# Fitting an antibody Fv to an XRE family regulator

A protein surface that mixes oily and charged side chains poses a chemical problem. Covering the oily ones can drive binding, but burying a charge costs energy unless a partner replaces the lost water. Here the surface belongs to an XRE family transcriptional regulator from Bacillales, and the binder is an antibody Fv. All structures and outcomes come from computer prediction, with no binding measured.

Target sequence: MPINGYPKFKSYLVEFGIRQEEVAEILGMSREKLNTILNGRRNADFSMSEIIVLADRFKWSPEDVDRIFFTQNVANMQR

Starting Fv: VH: EVKLEESGGGLVQPGGSMKLSCVASGFNSLPYIMNWVRQSPEKGLDWVAEIKKTLDGIVTHYAESVKGRFTISRDDSKNSVYLQMNNLRPEDTGIYYCTPNIFDKNYWGQGTLVTVSA VL: DVVMTQTPLSLPVSLGDQASISCRSSQSLLTVFGIIRLHWFLQKPGQSPKLLIYKASNRASGVPERFSGSGSGTDFTLKISRVEAEDLGVYFCSQDYQTPYTFGGGTKLEIK

A model of the two together, with the target as the first chain:
């Protein structure tokens, strides 16, 4: 369970101009639910099926998936 | 609704140069992975190049037949993809398409014809 | 490189017939995420290719139900249950599993 949500994914979205609304549409969920997941609120998380849909849509490598969803965010730990 | 429009093709002599453009409209943003694919009677459909936005920046890949001669680039502020083609050969002749690696619907445009002939 | 082999090269049919087109890849197109990176396109005379089937078995938007795709691993099939005049043209399979991305040589569906 990610403690601080998904900061690498959020950074990717910002850097490449991808709106959270677009991600919510891809996943078939509300913008509000997506925001809760991305910020790590209420123990909300992506399901494995949702991660696979995202990985397919963005054509992520297994390393990308690991860095986004399973590796602690190094940026949040730096001063 | 969504459209990819290729342009910049034409007649060029062997050894010449040409720059193709692809403008995406109806997208909120240019797809993260864009490709050039060409088609000729002799070779059929033939992938040329890929430009991909990754966690570590922009990555490009090229077919072996065009490495060192062609350069793919993108300008996200203009929703555009480009293919700079140098030292053109007759075997580069074909219709050039730009396409994403997204398959929720059809994204093929009309293409732009490149003819390399003396 | 992943080699894509299509058969037959030409498939003459009568309208209303079932048609079946084969595509074989030189290696598996199944990703570690369980996604098959095999797609089918139709190119009608004088037109650009158009997406027909993606990820082996999914029909693209607006594609009639008479088109179906199947297969896994290295062997893939496109079927047309009842051929109509608008289905005539050249069918291509493709892979975007790994670069260089590659295409089959095409299958021309034509009237007997």
């Amino acid at each position: 369970m990610p403690i601080n949500g998904y900061p690498k994914f959020k950074s990717y979205l910002v850097e490449f101009g991808i709106r959270q609304e677009e991600v919510a549409e891809i996943l078939g969920m509300s913008r509000e639910k997506l925001n809760t997941i991305l910020n790590g609120r209420r123990n909300a998380d992506f399901s494995m099926s949702e991660i696979i849909v995202l990985a397919d849509r963005f054509k992520w490598s297994p390393e990308d998936v690991d860095r986004i969803f399973f590796t602690q965010n190094v940026a949040n730990m730096q001063r | 609704e969504v459209k990819l429009e290729e342009s910049g093709g034409g007649l060029v002599q062997p050894g010449g140069s040409m720059k193709l453009s692809c403008v995406a409209s109806g997208f909120n943003s240019l797809p993260y992975i864009m490709n050039w694919v060409r088609q000729s009677p002799e070779k059929g459909l033939d992938w040329v190049a890929e430009i991909k936005k990754t966690l570590d920046g922009i990555v490009t890949h090229y077919a072996e037949s065009v490495k060192g001669r062609f350069t793919i680039s993108r300008d996200d502020s203009k929703n555009s993809v480009y293919l700079q083609m140098n030292n053109l050969r007759p075997e580069d002749t074909g219709i050039y398409y730009c396409t994403p690696n997204i398959f929720d619907k059809n994204y093929w445009g009309q293409g732009t014809l490149v003819t390399v002939s003396a | 490189d992943v080699v894509m082999t299509q058969t037959p090269l030409s498939l003459p049919v009568s309208l209303g017939d079932q048609a079946s087109i084969s595509c074989r890849s030189s290696q598996s197109l199944l990703t570690v995420f369980g996604i098959i990176r095999l797609h089918w396109f139709l190119q009608k005379p004088g037109q650009s290719p158009k997406l027909l089937i993606y990820k082996a078995s999914n029909r693209a938007s607006g594609v009639p139900e008479r088109f179906s795709g199947s297969g896994s691993g290295t062997d893939f099939t496109l079927k047309i249950s009842r051929v109509e005049a608008e289905d005539l043209g050249v069918y291509f399979c493709s892979q975007d599993y790994q670069t260089p991305y590659t295409f089959g040589g095409g299958t021309k569906l034509e009237i007997k």

Numbering runs sequentially along each chain. Every round modifies the parent, the best design so far, and is compared with it.

## Round 1: heavy-chain N101K

What does a positive charge do in CDR-H3?

Prediction: The calculation disfavors it. Neither the starting design nor this variant docks reliably, so contacts cannot explain the result.

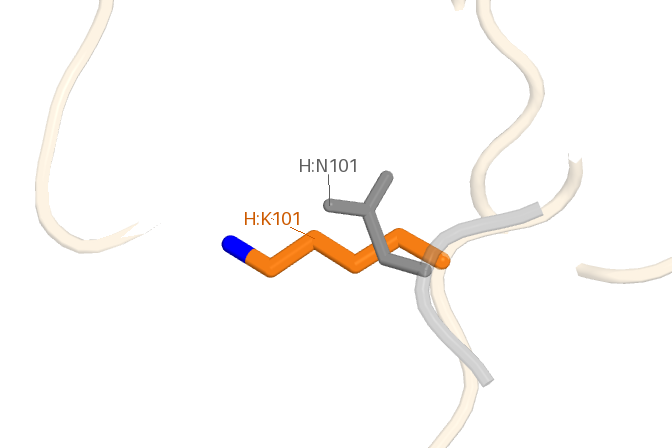
Heavy-chain N101K, with the old binder overlaid on the new pose and no target residue near enough to draw; close-ups show old side chains gray, new ones orange and target residues blue. Only one of the repeated predictions is pictured each time, with dashes for its possible hydrogen bonds; the text counts only contacts that most of the models share.

## Round 2: light-chain I35L and D96A

What if a CDR-L1 side chain is reshaped and CDR-L3 loses an acid?

Prediction: The pair is disfavored. The pose remains uncertain, and the two effects cannot be separated.

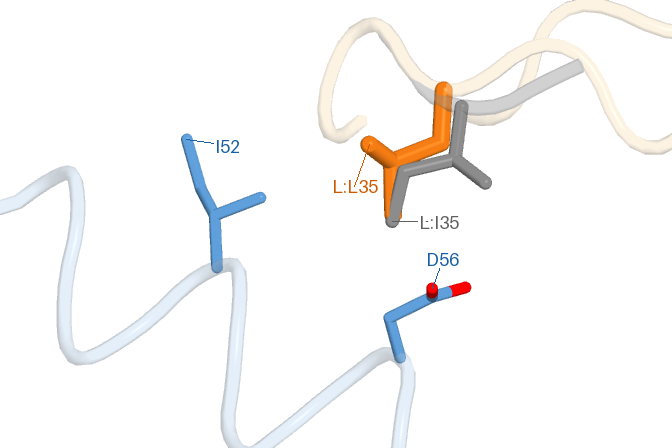
Light-chain I35L with target Ile52 and Asp56.

## Round 3: light-chain R37Q

How does a neutral amide compare with arginine in CDR-L1?

Prediction: Glutamine is favored and carried forward. A credible pose emerges, with light-chain Gln37 grazing target Asp56 and Lys59. An amide can hydrogen-bond to either charge, whereas arginine may have repelled the lysine.

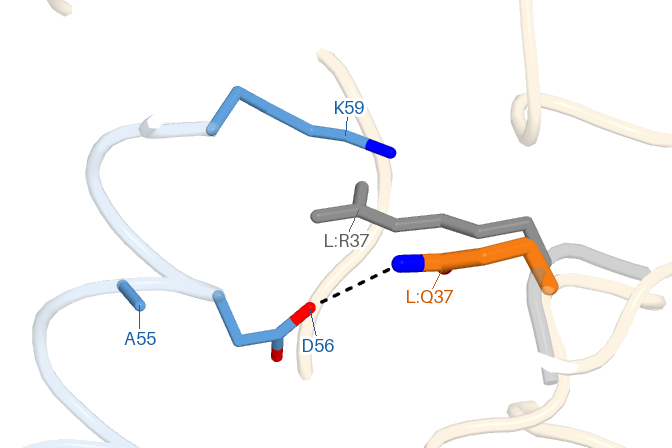
Light-chain R37Q with target Ala55, Asp56 and Lys59.

## Round 4: heavy-chain D56E and F103R

What follows from a longer acid in CDR-H2 and arginine in CDR-H3?

Prediction: The calculation disfavors the combination. In the parent, heavy-chain Asp56 forms a salt bridge with target Arg67, close to target Asp64, while heavy-chain Phe103 rests against target Asp56 and Arg57. The variant has no dependable pose. Arginine may clash electrically with Arg57, but either replacement could be responsible.

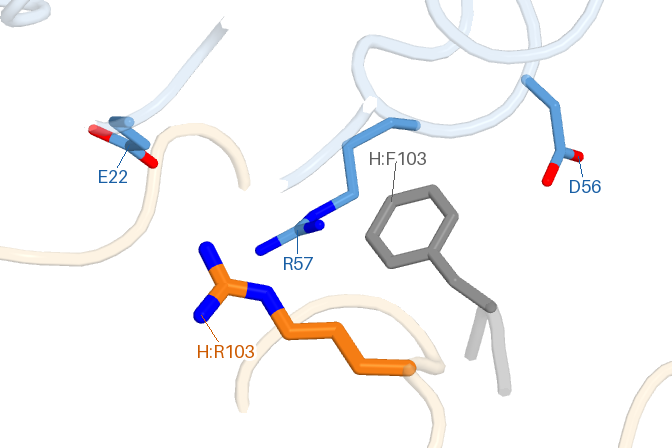
Heavy-chain F103R with target Glu22, Asp56 and Arg57.

## Round 5: light-chain T31D and F33W

How does CDR-L1 respond to an added acid and a larger ring?

Prediction: Together they are favored, and both join the parent. Light-chain Trp33 keeps phenylalanine's contacts with target Ile52, Ala55, Ser61, Pro62 and Val65, and adds a hydrogen bond to the target Trp60 backbone. Light-chain Asp31 sits near the like charge of target Asp56, where threonine had no lasting contact. Tryptophan's ring NH offers a plausible explanation, though neither replacement is tested alone.

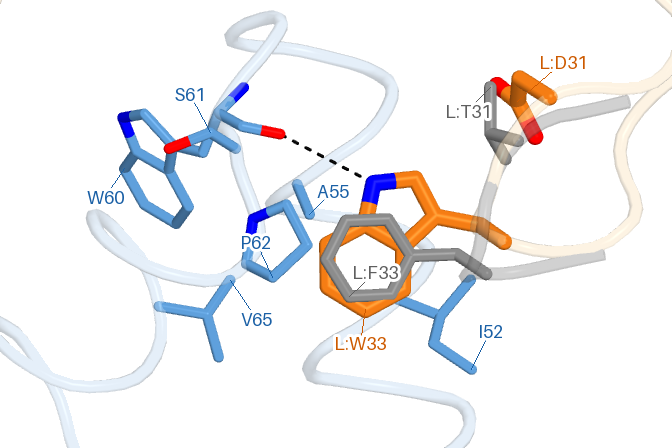
Light-chain F33W and T31D with target Ile52, Ala55, Trp60, Ser61, Pro62 and Val65.

## Round 6: heavy-chain K52R and N101R

What do arginines in both CDR-H2 and CDR-H3 bring?

Prediction: This variant is disfavored. Both original residues only brush target Lys59, and both arginines press against it. Heavy-chain Arg101 gains a salt bridge and a backbone hydrogen bond with target Asp56, but brings its charge close to Lys59. Light-chain Gln37 also loses a hydrogen bond to that lysine. These costs may outweigh the gains.

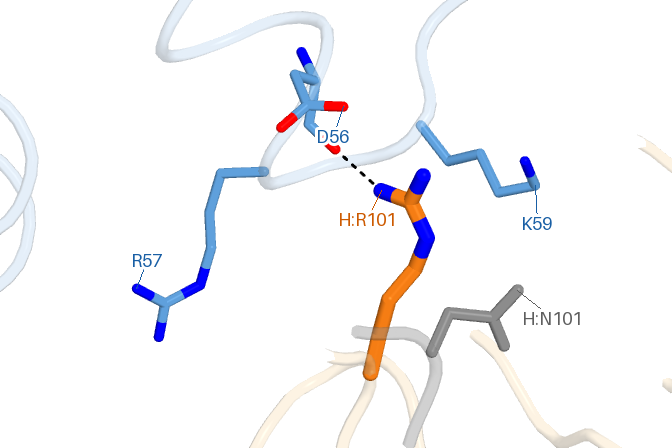
Heavy-chain N101R with target Asp56, Arg57 and Lys59.

## Round 7: heavy-chain K52R

What does the CDR-H2 arginine do alone?

Prediction: The calculation is essentially indifferent, and the parent stays. Like lysine, it just reaches target Lys59. This suggests that round 6 suffered from heavy-chain N101R, alone or in combination.

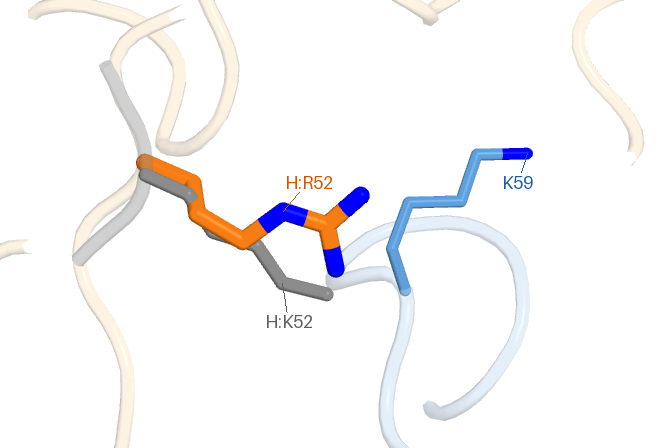
Heavy-chain K52R with target Lys59.

## Round 8: heavy-chain S29G

What happens when this CDR-H1 side chain is removed?

Prediction: The result is about even, so serine stays. Its faint contacts with target Gly17 and Glu22 disappear and apparently contribute little.

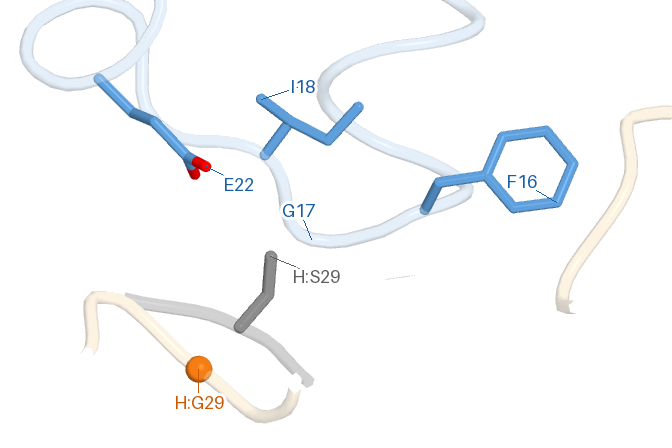
Heavy-chain S29G with target Phe16, Gly17, Ile18 and Glu22.

## Round 9: heavy-chain Y32F and light-chain K55L

How does the Fv fare with less polar residues in CDR-H1 and CDR-L2?

Prediction: The calculation disfavors this pair. Heavy-chain Phe32 retains tyrosine's contacts with target Phe16, Ile18 and Phe58 and adds Tyr12. Light-chain Lys55 forms a salt bridge with target Asp56 despite lying near target Lys59, whereas leucine only skims the acid. Losing that bridge is a plausible cost, though not an isolated one.

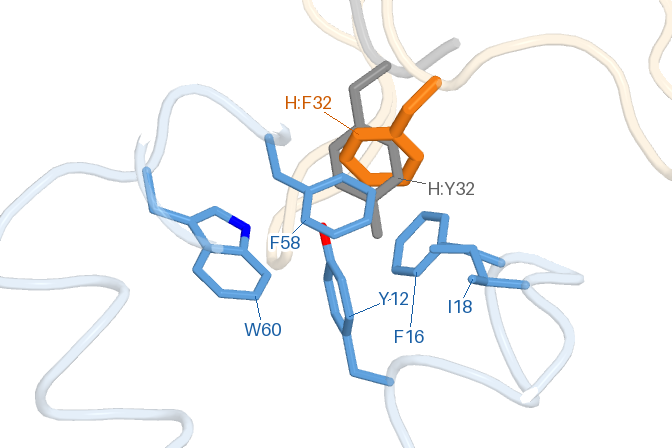
Heavy-chain Y32F with target Tyr12, Phe16, Ile18, Phe58 and Trp60.

## Round 10: light-chain K55R

Are lysine and arginine interchangeable in CDR-L2?

Prediction: Arginine is disfavored. It keeps the salt bridge to target Asp56 and avoids target Lys59, so its own contacts do not explain the decline. Heavy-chain Phe103 leaves target Ile26 and Val53, but that also happens in neutral rounds.

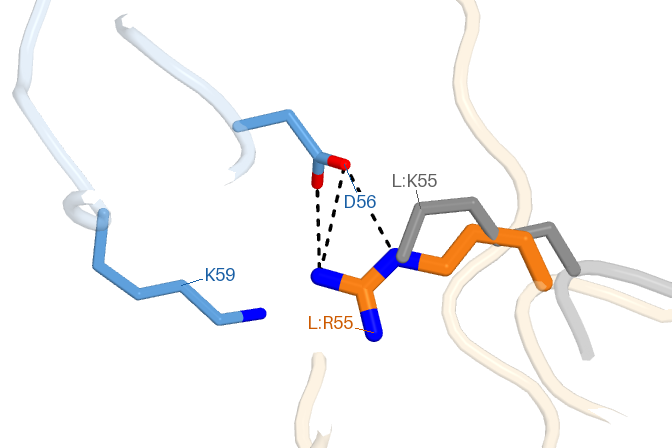
Light-chain K55R with target Asp56 and Lys59.

## Round 11: light-chain W33Q

What if an amide takes the place of the CDR-L1 tryptophan?

Prediction: It is strongly disfavored by the calculation. The parent's ring covers the target patch around Ile52, Pro62 and Val65 and bonds to the Trp60 backbone. With glutamine, the Fv no longer docks convincingly. Glutamine can donate hydrogen bonds, so the missing property is probably broad nonpolar surface.

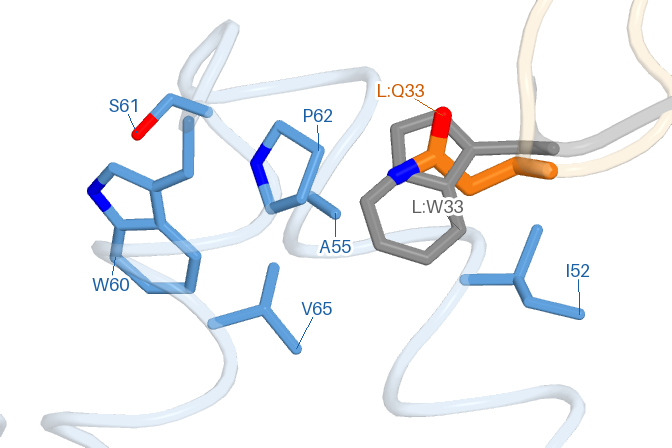
Light-chain W33Q with target Ile52, Ala55, Trp60, Ser61, Pro62 and Val65.

## Round 12: heavy-chain D56E and light-chain I35V

How do conservative replacements in CDR-H2 and CDR-L1 fare?

Prediction: They are jointly disfavored. Heavy-chain Glu56 preserves the salt bridge to target Arg67 but approaches target Asp64, which this parent's aspartate avoids. Light-chain Val35 meets target Asp56, as isoleucine does. Repulsion or the smaller side chain could be the cause.

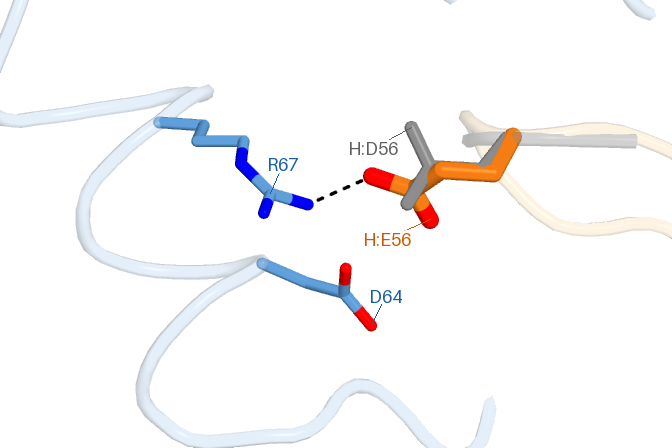
Heavy-chain D56E with target Asp64 and Arg67.

## Round 13: heavy-chain L55V and light-chain K55S

What comes of shorter side chains in CDR-H2 and CDR-L2?

Prediction: The calculation heavily disfavors them. In the parent, heavy-chain Leu55 nestles among target Tyr12, Asp64, Arg67 and Ile68, and light-chain Lys55 pairs with target Asp56. The variant's placement is unreliable. Reduced packing and lost charge pairing may both contribute.

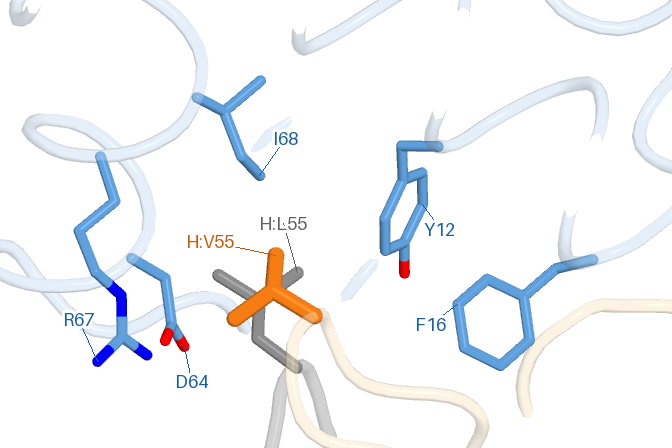
Heavy-chain L55V with target Tyr12, Phe16, Asp64, Arg67 and Ile68.

## Round 14: light-chain Q37G

What does glycine do at this CDR-L1 position?

Prediction: It is strongly disfavored. The parent's glutamine hydrogen-bonds to target Asp56 and Lys59, while glycine makes no consistent contact. Taken with round 3, this suggests that the position benefits from a neutral polar side chain, beyond simply shedding arginine.

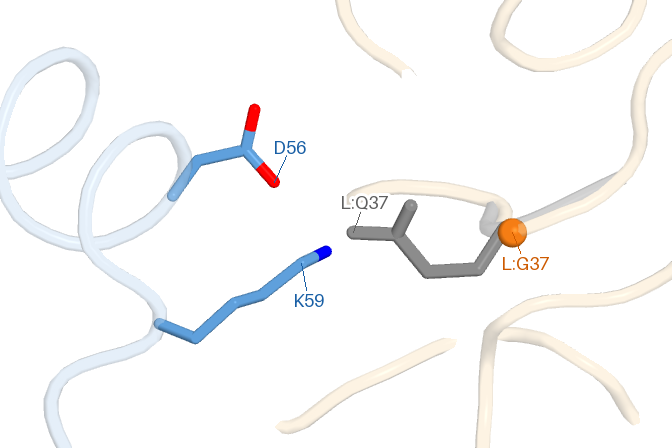
Light-chain Q37G with target Asp56 and Lys59.

## Round 15: heavy-chain F103R and light-chain W33Y

What if arginine in CDR-H3 accompanies tyrosine in CDR-L1?

Prediction: The pairing is disfavored by the calculation. Heavy-chain Arg103 gives up phenylalanine's contacts with target Ile26, Val53, Asp56 and Arg57. Light-chain Tyr33 hydrogen-bonds to the backbone of target Trp60 and Ser61 but no longer lies against Ser61 and Pro62. Either loss of packing could matter.

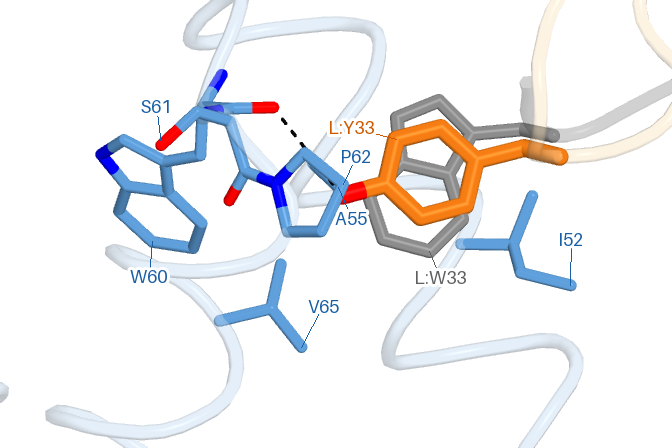
Light-chain W33Y with target Ile52, Ala55, Trp60, Ser61, Pro62 and Val65.

## Round 16: heavy-chain I33V

Does one carbon matter at this CDR-H1 position?

Prediction: The calculation shows no real preference, and isoleucine is retained. Both residues lean on target Lys59. Light-chain Gln37 loses its bond to that lysine at no evident cost.

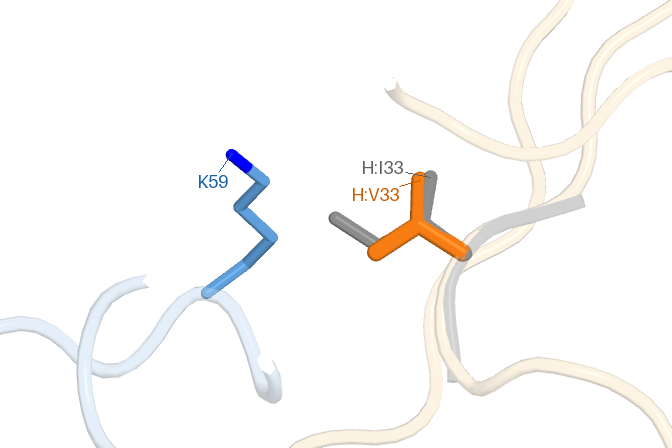
Heavy-chain I33V with target Lys59.

## Round 17: heavy-chain S29N

How does an amide compare with the CDR-H1 serine?

Prediction: It is neither favored nor disfavored, leaving the parent unchanged. Asparagine turns serine's faint contacts into hydrogen bonds with the target Gly17 backbone and target Glu22. Such bonds may merely replace those made with water.

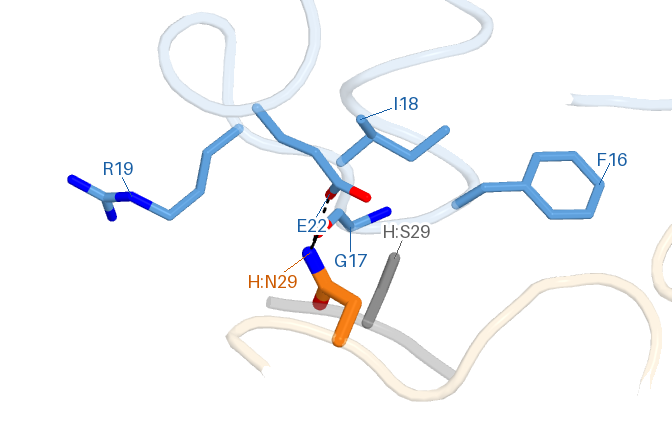
Heavy-chain S29N with target Phe16, Gly17, Ile18, Arg19 and Glu22.

## Round 18: heavy-chain S29A

What happens when that serine loses only its hydroxyl?

Prediction: Alanine is strongly favored by the calculation and is kept. It has no persistent target contact, but the pose shifts. Heavy-chain Asn28 now hydrogen-bonds to the target Gly17 backbone, and heavy-chain Leu30 and Pro31 settle against target Phe16, while heavy-chain Phe103 leaves target Ile26, Val53 and Arg57. Since glycine and asparagine are neutral, alanine may support a loop shape that they do not.

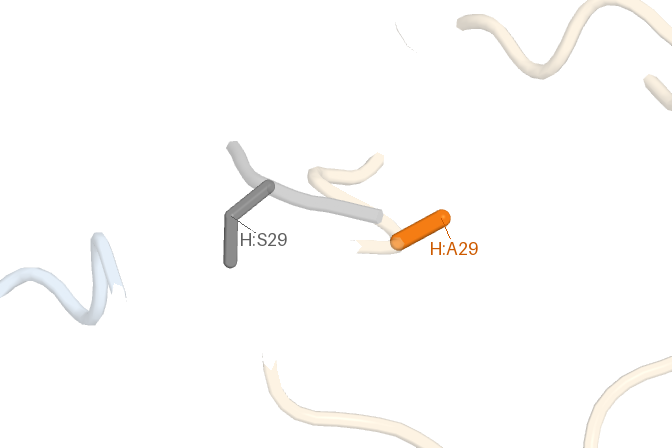
Heavy-chain S29A, with the old binder overlaid on the new pose and no target residue close enough to draw.

## What this target wants

The best design combines heavy-chain S29A with light-chain T31D, F33W and R37Q. It is strongly favored over the start and has a confidently modelled interface.

Final Fv: VH: EVKLEESGGGLVQPGGSMKLSCVASGFNALPYIMNWVRQSPEKGLDWVAEIKKTLDGIVTHYAESVKGRFTISRDDSKNSVYLQMNNLRPEDTGIYYCTPNIFDKNYWGQGTLVTVSA VL: DVVMTQTPLSLPVSLGDQASISCRSSQSLLDVWGIIQLHWFLQKPGQSPKLLIYKASNRASGVPERFSGSGSGTDFTLKISRVEAEDLGVYFCSQDYQTPYTFGGGTKLEIK

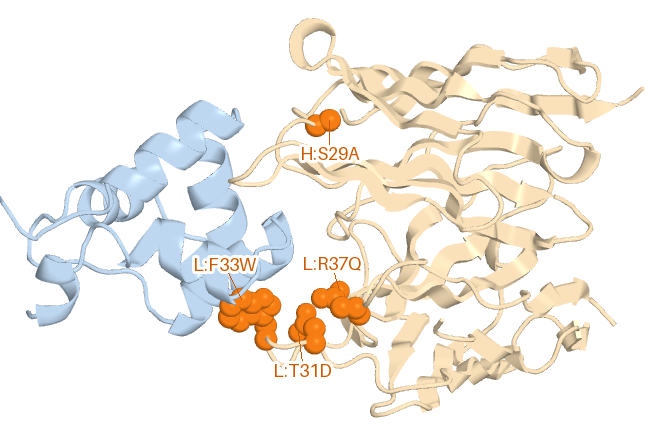
The final complex, with the target pale blue, the binder pale orange and side chains that differ from the start as orange spheres.

The predictions favor covering two nonpolar regions. Light-chain position 33 suits a large aromatic, with tryptophan spanning target Ile52, Pro62 and Val65 and bonding to the Trp60 backbone. Heavy-chain Leu30, Pro31, Tyr32 and Leu55 cover the region around target Tyr12, Phe16, Phe58 and Ile68, apparently helped by alanine at heavy-chain position 29.

They also favor matched polar partners. Light-chain Gln37 and Lys55 engage target Asp56. Further salt bridges, none tested alone, join heavy-chain Lys53, Asp56 and Asp104 to target Glu15, Arg67 and Arg57 respectively, and light-chain Asp96 to target Lys59.

The calculations argue against glutamine at light-chain 33, arginine or glycine at light-chain 37, arginine at light-chain 55 and positive charge at heavy-chain 101. Glutamate at heavy-chain 56 and arginine at heavy-chain 103 look unpromising, though only in paired replacements. Extra hydrogen bonds alone do not ensure stronger predicted binding.